Side-chain choices for a minibinder against a HEAT repeat protein

The binder covers a mostly helical surface on a HEAT repeat domain-containing protein from Verrucomicrobiota, where nonpolar side chains lie among charged and polar ones. All structures here are computed, and each effect is judged from the modelled interface rather than measured.

Target sequence: MKMIKKMAFGLFLSWFLICTGCGGDKYPTEMTLEDAPETIAEAFKDEKNSNIKSMANRATQLLKAKNYTSAHGVLKQLMSLPDLNSDQRDLIAGGLMVVAENLQSAAEQGNAAAGQYLKMQSFGK

Starting binder sequence: EEEFRRKLREARETIARLIKEEGKSAARRFMLKAFKEYLREHPSDDAERFLIEMLRIFRELTQ

Predicted structure:
């Protein structure tokens, strides 16, 4: 077949194979902003670390208040913590994605705060 | 940084192919899985930048 490509072929298949599994059967990519507060709260319902639980509660409150720039920041801080289980990590990743999508849409519709926030994230500083 | 640019170029190609061949939902699933994989290998700030750039590409290709 075509195995002439160096390591790039193998690495790209790795990306694709990740997608070909049972992806989305447990935590679909269609989490909505409306569902996000309750879904995240449920994933942290039995969390024993009070700091982690407090951050999750703060994220859900910010999502309910539709404060998506602040919610995105708290979700990103949560994701950086080493002690999340895989379900918590999957749900936070989904939440970050849907919030970022909303911020991009808001920026296109003229929301300056959303646009400025996204620019700061793209520069990495 | 060179690795980031390479992975983003690869993601762009994959996103474009999936949109064309399988649909937007498949491309979104790929982006989420790619974001989660990047998070395992890199700091969350770098992974979030990767996610935002993939989402920008997705919007560009679906508009």
């Amino acid at each position: 077949m075509k195995m002439i490509k160096k390591m790039a072929f193998g690495l790209f298949l790795s990306w694709f194979l990740i997608c070909t599994g049972c992806g989305g059967d447990k935590y679909p990519t269609e989490m909505t902003l409306e569902d996000a507060p309750e879904t995240i709260a449920e994933a942290f319902k039995d969390e024993k670390n009070s700091n982690i639980k407090s951050m999750a509660n703060r994220a859900t409150q910010l999502l309910k208040a539709k404060n998506y720039t602040s919610a995105h920041g708290v979700l990103k801080q949560l994701m950086s913590l080493p002690d999340l289980n895989s379900d918590q990590r999957d749900l936070i990743a989904g939440g970050l994605m849907v919030v970022a999508e909303n911020l991009q849409s808001a920026a296109e519709q003229g929301n300056a705060a959303a646009g400025q926030y996204l620019k700061m994230q793209s520069f990495g500083k | 940084e060179e690795e980031f640019r390479r992975k983003l170029r690869e993601a762009r190609e994959t996103i474009a192919r999936l949109i064309k061949e399988e649909g937007k939902s498949a491309a979104r699933r790929f982006m989420l899985k790619a974001f989660k994989e990047y998070l395992r290998e890199h700091p969350s700030d770098d992974a979030e930048r990767f996610l935002i750039e993939m989402l920008r590409i997705f919007r560009e290709l679906t508009q």

The 63-residue binder meets the target with helices 2 and 3. Mutations are always in the binder, and each design is built on and compared with the working design, the best so far.

Q: What do S44V and R56E, both in helix 3, do to the starting design?

A: The predicted effect is positive, and both are carried forward. Ser44 only grazes target Ser80, whereas valine rests against target Lys76 and Met79. Position 56 stays at the fringe, near target Gln104. The added nonpolar packing is the likelier cause, though neither mutation is tested alone.

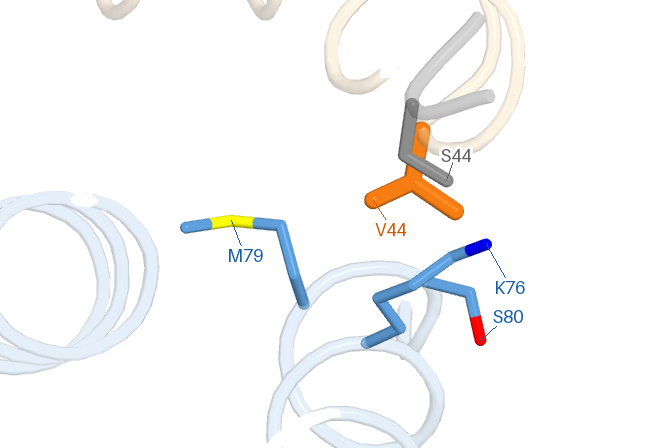
S44V beside target Lys76, Met79 and Ser80, with the old side chain gray, the new one orange and target residues blue. The close-ups each come from a single predicted structure, whose polar contacts are dashed; a bond that most other predictions lack is treated as absent in the text.

Q: How do D45Q and L55N in helix 3 fare?

A: They are predicted to be deleterious and are dropped. Gln45 loses the salt bridge to target Lys76. Asn55 hydrogen-bonds to target Gln104 but gives up leucine's contact with target Ala100, and the binder shifts. The lost charge pair, the lost nonpolar cover or both could be responsible.

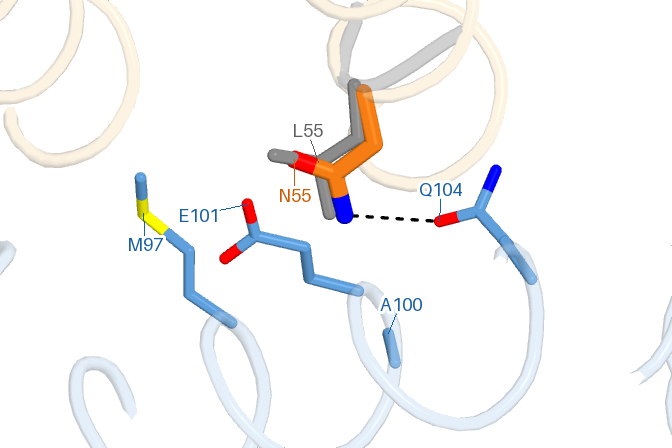
L55N with target Met97, Ala100, Glu101 and Gln104.

Q: What follows from T14I in helix 1 with K36I in helix 2?

A: The prediction is neutral, so the working design stands. Position 14 has no steady target contact either way. Ile36 lies against target Asp90 and Ala93, as lysine does, but cannot form the salt bridge to Asp90. Although the binder moves, that bridge appears dispensable.

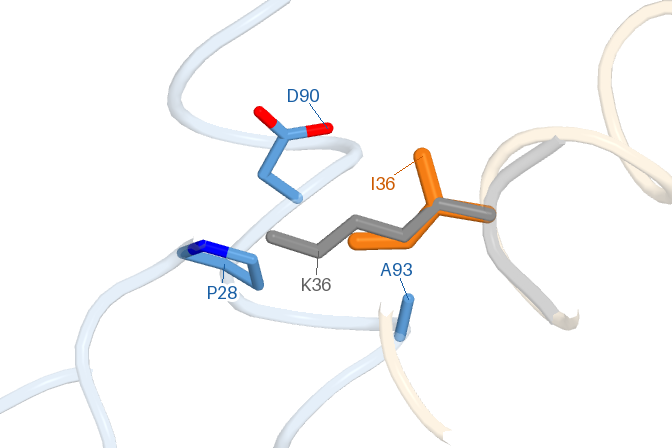
K36I near target Pro28, Asp90 and Ala93.

Q: What if L32Y in helix 2 accompanies the reversal E56R?

A: The pair is predicted to be neutral and is not kept. Leu32 touches target Met97, while tyrosine also reaches target Pro28, Thr29, Ala93 and Gly94 and hydrogen-bonds to the Asp90 backbone. Position 56 still only brushes target Gln104. A broader footprint need not make a better design.

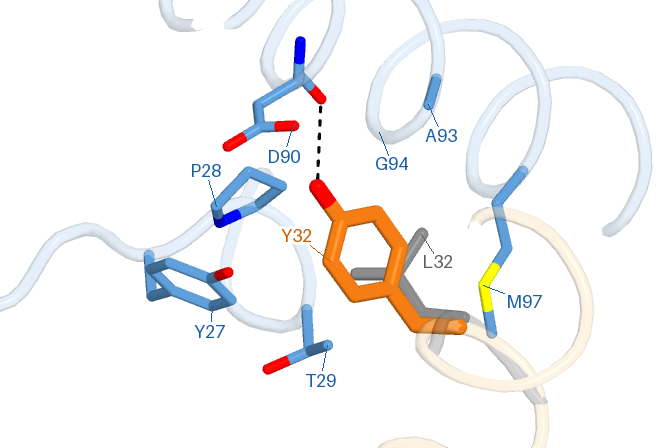
L32Y among target Pro28, Thr29, Asp90, Ala93, Gly94 and Met97.

Q: Does I52L in helix 3 make a difference?

A: Its predicted effect is neutral, and isoleucine stays. Leucine keeps the contact with target Leu118 and trades target Gln121 for Gln104, where it also makes a backbone hydrogen bond. The site seems to accept either nonpolar shape.

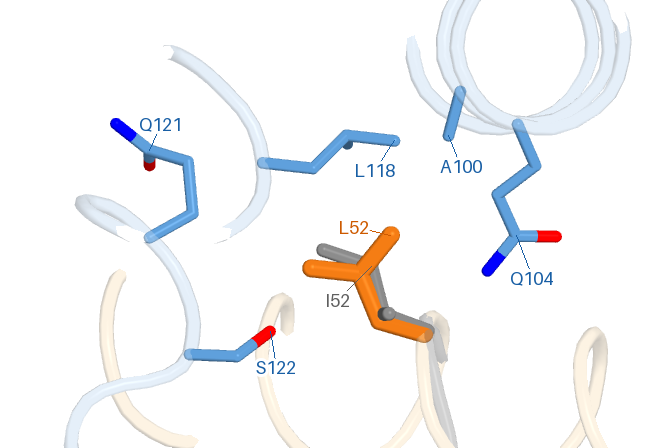
I52L with target Gln104, Leu118 and Gln121.

Q: What comes of R28S and F35L in helix 2?

A: The predicted effect is strongly negative, and both are discarded. Arg28 lies against target Tyr27 and Met97 and pairs with Glu101, whereas serine hardly reaches the surface. Leu35 retains target Ala93 but loses phenylalanine's contact with Leu96. The binder shifts, and its Lys36 loses the bridge to target Asp90. The smaller side chains probably leave helix 2 poorly anchored, though their shares cannot be separated.

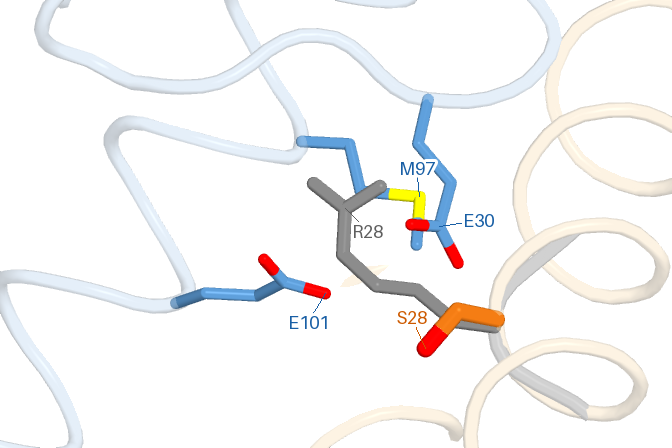
R28S near target Glu30, Met97 and Glu101.

Q: How does a design with L55F and F58V in helix 3 compare?

A: It is predicted to be deleterious and is set aside. Phe55 keeps leucine's packing against target Ala100 and Glu101 and adds Met97, while Val58 loses phenylalanine's contact with target Tyr27. The binder repositions, and its Met31 leaves target Met97. Crowding by the new ring or lost support at position 58 may explain the result.

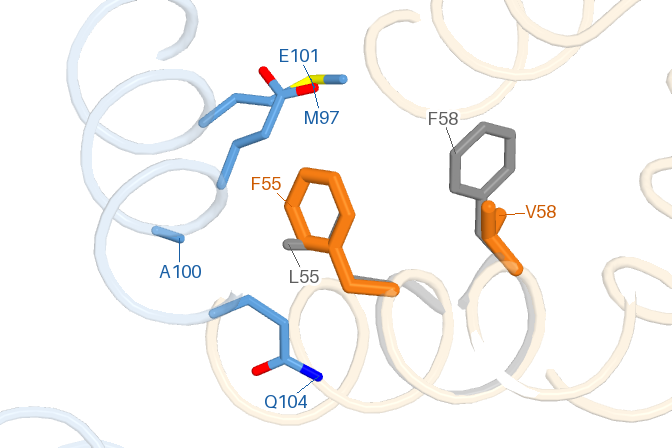
L55F and F58V with target Met97, Ala100, Glu101 and Gln104.

Q: What is the effect of R49K and E53K in helix 3?

A: The pair is predicted to be beneficial and joins the working design. Lys49 keeps arginine's contact with target Ser122 and adds Gly124. Glu53 skims target Ser122, while Lys53 has no steady partner. These small contact changes do not clearly explain the gain.

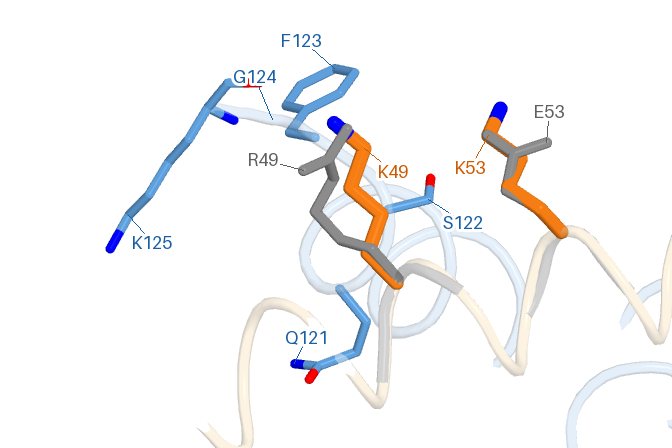
R49K and E53K beside target Gln121 through Lys125.

Q: What does R40Y in helix 2 do?

A: The predicted effect is neutral, so arginine remains. Arg40 only brushes target Ile18 and tyrosine makes no lasting contact, suggesting that little is at stake here.

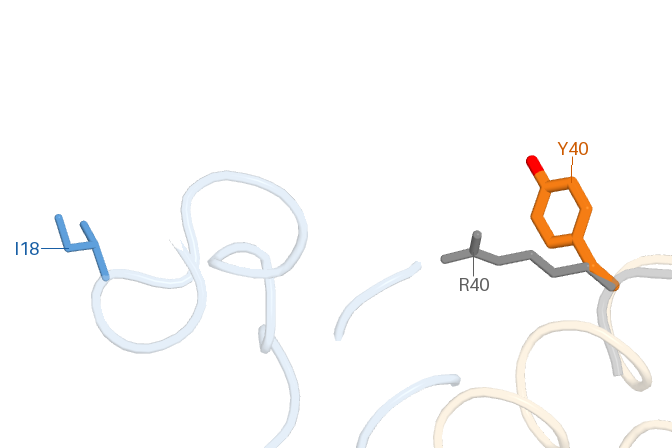
R40Y with target Ile18.

Q: And E21Y in helix 1?

A: This mutation is also predicted to be neutral and is left out. Neither side chain steadily touches the target, which probably explains why swapping a charge for a ring matters so little.

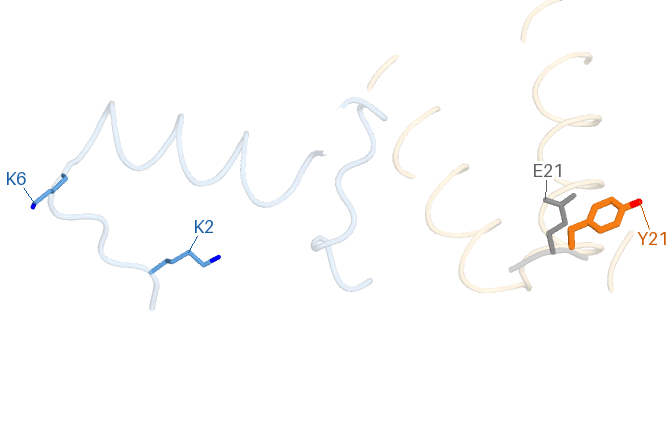
E21Y with target Lys2 and Lys6.

Q: How does E48V in helix 3 fare?

A: The predicted effect is positive, and Val48 is carried forward. Glutamate touches and hydrogen-bonds to target His72. Valine gives up that bond but fits against both His72 and Lys76 of the target. A compact nonpolar group plausibly suits the histidine ring and lysine's hydrocarbon stem, without the cost of partly burying a charge.

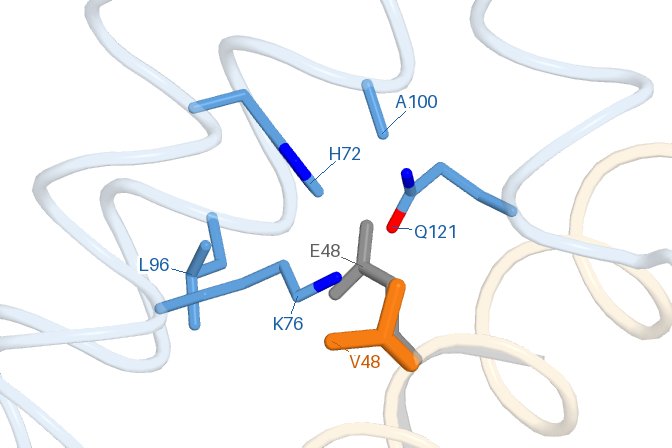
E48V among target His72, Lys76, Leu96, Ala100 and Gln121.

Q: What happens with K36V in helix 2?

A: It is predicted to be neutral, and lysine stays. Valine loses the salt bridge and most of the packing at target Asp90 and Ala93. As a lone mutation, it is cleaner evidence that these contacts add little.

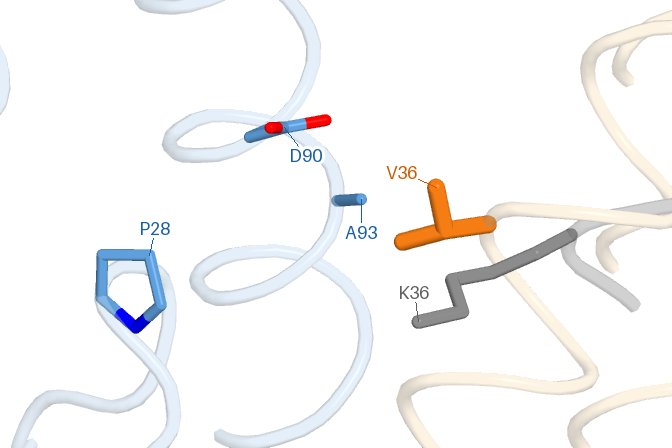
K36V near target Pro28, Asp90 and Ala93.

Q: What about K36I in helix 2 with K53G in helix 3?

A: The computed outcome is neutral, and neither is adopted. Ile36 covers target Asp90 and Ala93 without the salt bridge, while Gly53 loses only a glancing contact with target Ser122. Lysine itself seems unnecessary at either position.

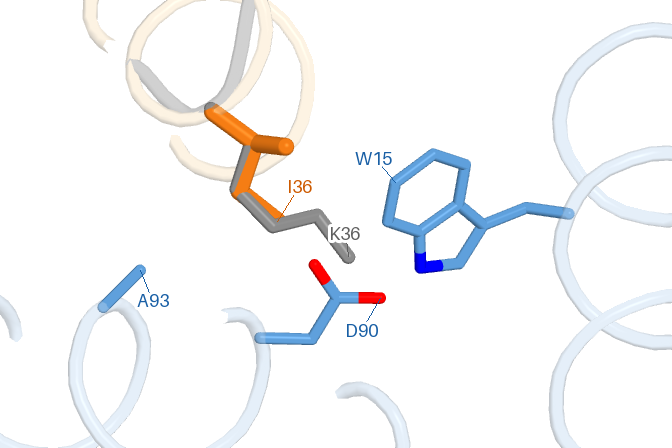
K36I with target Trp15, Asp90 and Ala93.

Q: How do R28E and K36H in helix 2 affect the design?

A: Their predicted effect is negative, so the working design is unchanged. Arg28 covers target Met97 and pairs with Glu101, whereas Glu28 puts a like charge beside that glutamate. His36 keeps its packing but loses the bridge to target Asp90. Since other designs tolerate that loss, position 28 is the likelier cause.

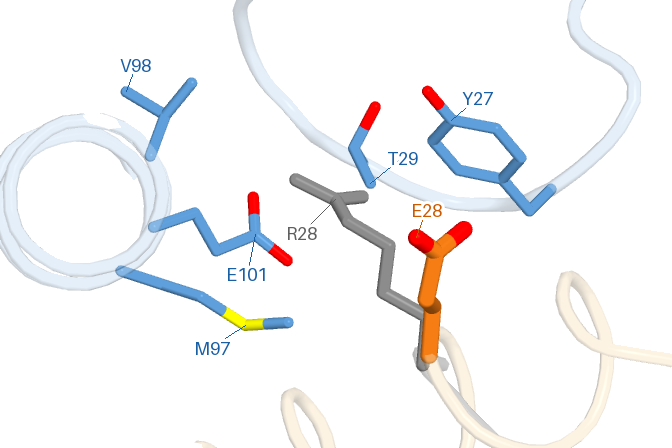
R28E near target Tyr27, Met97 and Glu101.

Q: What does R59H, near the end of helix 3, change?

A: The predicted effect is neutral, and arginine is retained. Arg59 hydrogen-bonds to target Gln104 and forms a salt bridge with Glu108. Histidine instead touches and hydrogen-bonds to target Glu108, which may be enough to compensate.

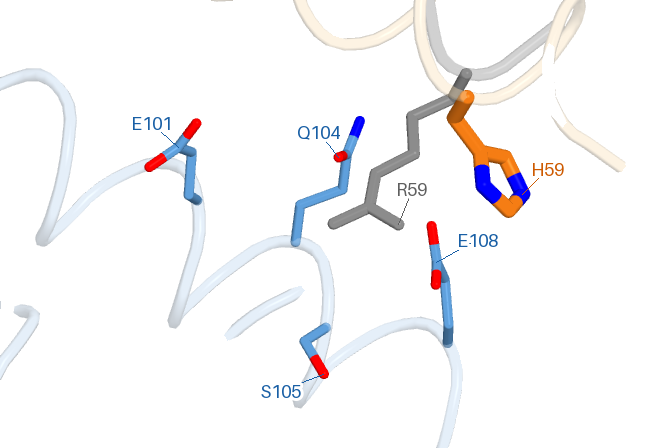
R59H with target Gln104, Ser105 and Glu108.

Q: What results from V48Y with L55N in helix 3?

A: The combination is predicted to be strongly deleterious and is rejected. Tyr48 keeps target His72 but leaves Lys76 for Ala100 and Gln121. Asn55 exchanges leucine's packing at target Ala100 and Glu101 for a hydrogen bond to Gln104, and the binder shifts. Both designs containing L55N fare worse, which casts suspicion on it, but tyrosine's bulk may also displace the helix.

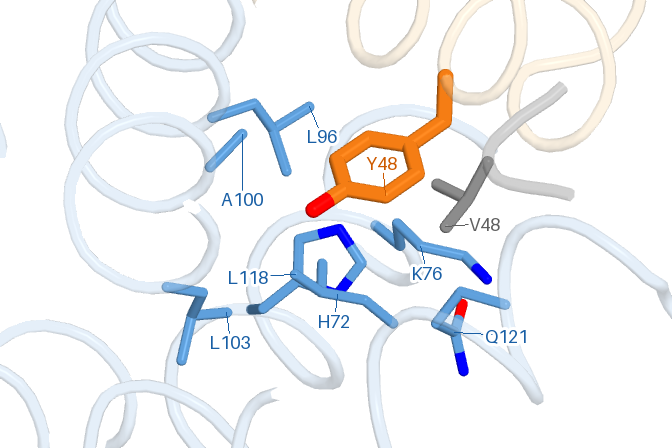
V48Y among target His72, Lys76, Ala100 and Gln121.

Q: What if K36I in helix 2 is paired with the reversal K49R in helix 3?

A: The prediction is neutral, and neither is kept. Ile36 again loses the bridge to target Asp90, while Arg49 keeps target Ser122 and adds Gly124. Either basic residue seems to serve at 49, hinting that the earlier gain comes from removing binder Glu53, though no design isolates this.

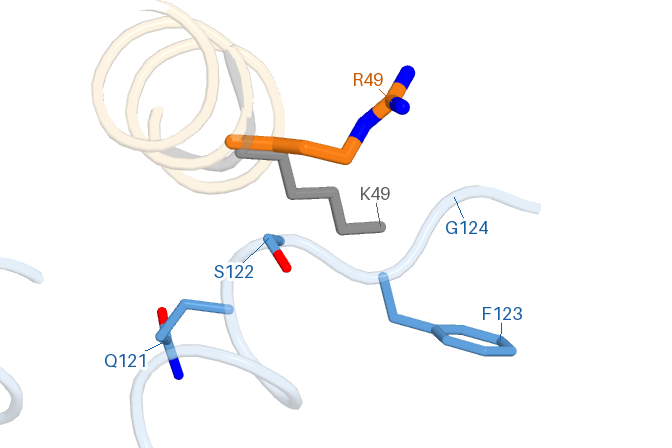
K49R beside target Gln121 through Gly124.

The best design overall carries S44V, E48V, R49K, E53K and R56E, and their combined predicted effect relative to the start is strongly positive.

Final binder sequence: EEEFRRKLREARETIARLIKEEGKSAARRFMLKAFKEYLREHPVDDAVKFLIKMLEIFRELTQ

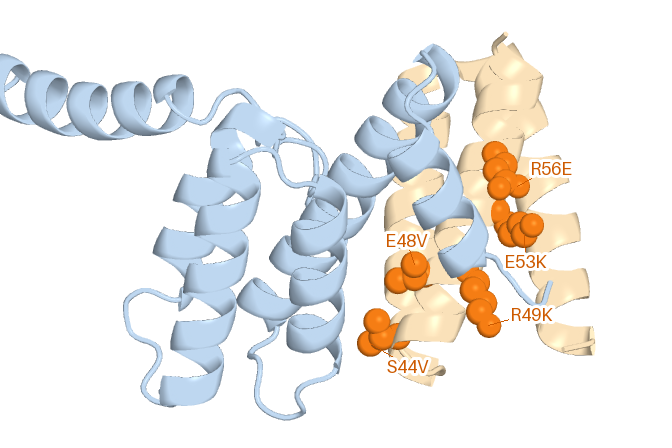
The final complex, with the target pale blue, the binder pale orange and side chains that differ from the start as orange spheres.

The predictions favor a nonpolar binder face with charged partners around it. Binder Met31, Leu32, Phe35, Leu51 and Leu55 cover target Ala93, Leu96, Met97 and Ala100, and isoleucine or leucine at 52 meets target Leu118. Compact nonpolar side chains at 48 and probably 44 suit the patch formed by target His72, Lys76 and Met79. Arginine at 28 and aspartate at 45 complement target Glu101 and Lys76, although the evidence for both comes from paired mutations. Binder positions 21, 36, 40 and 59 tolerate substitution.

The predictions argue against an acid at 28, smaller side chains at 28 and 35 together, and the combinations that put asparagine at 55 or a bulky ring at 48 or 55.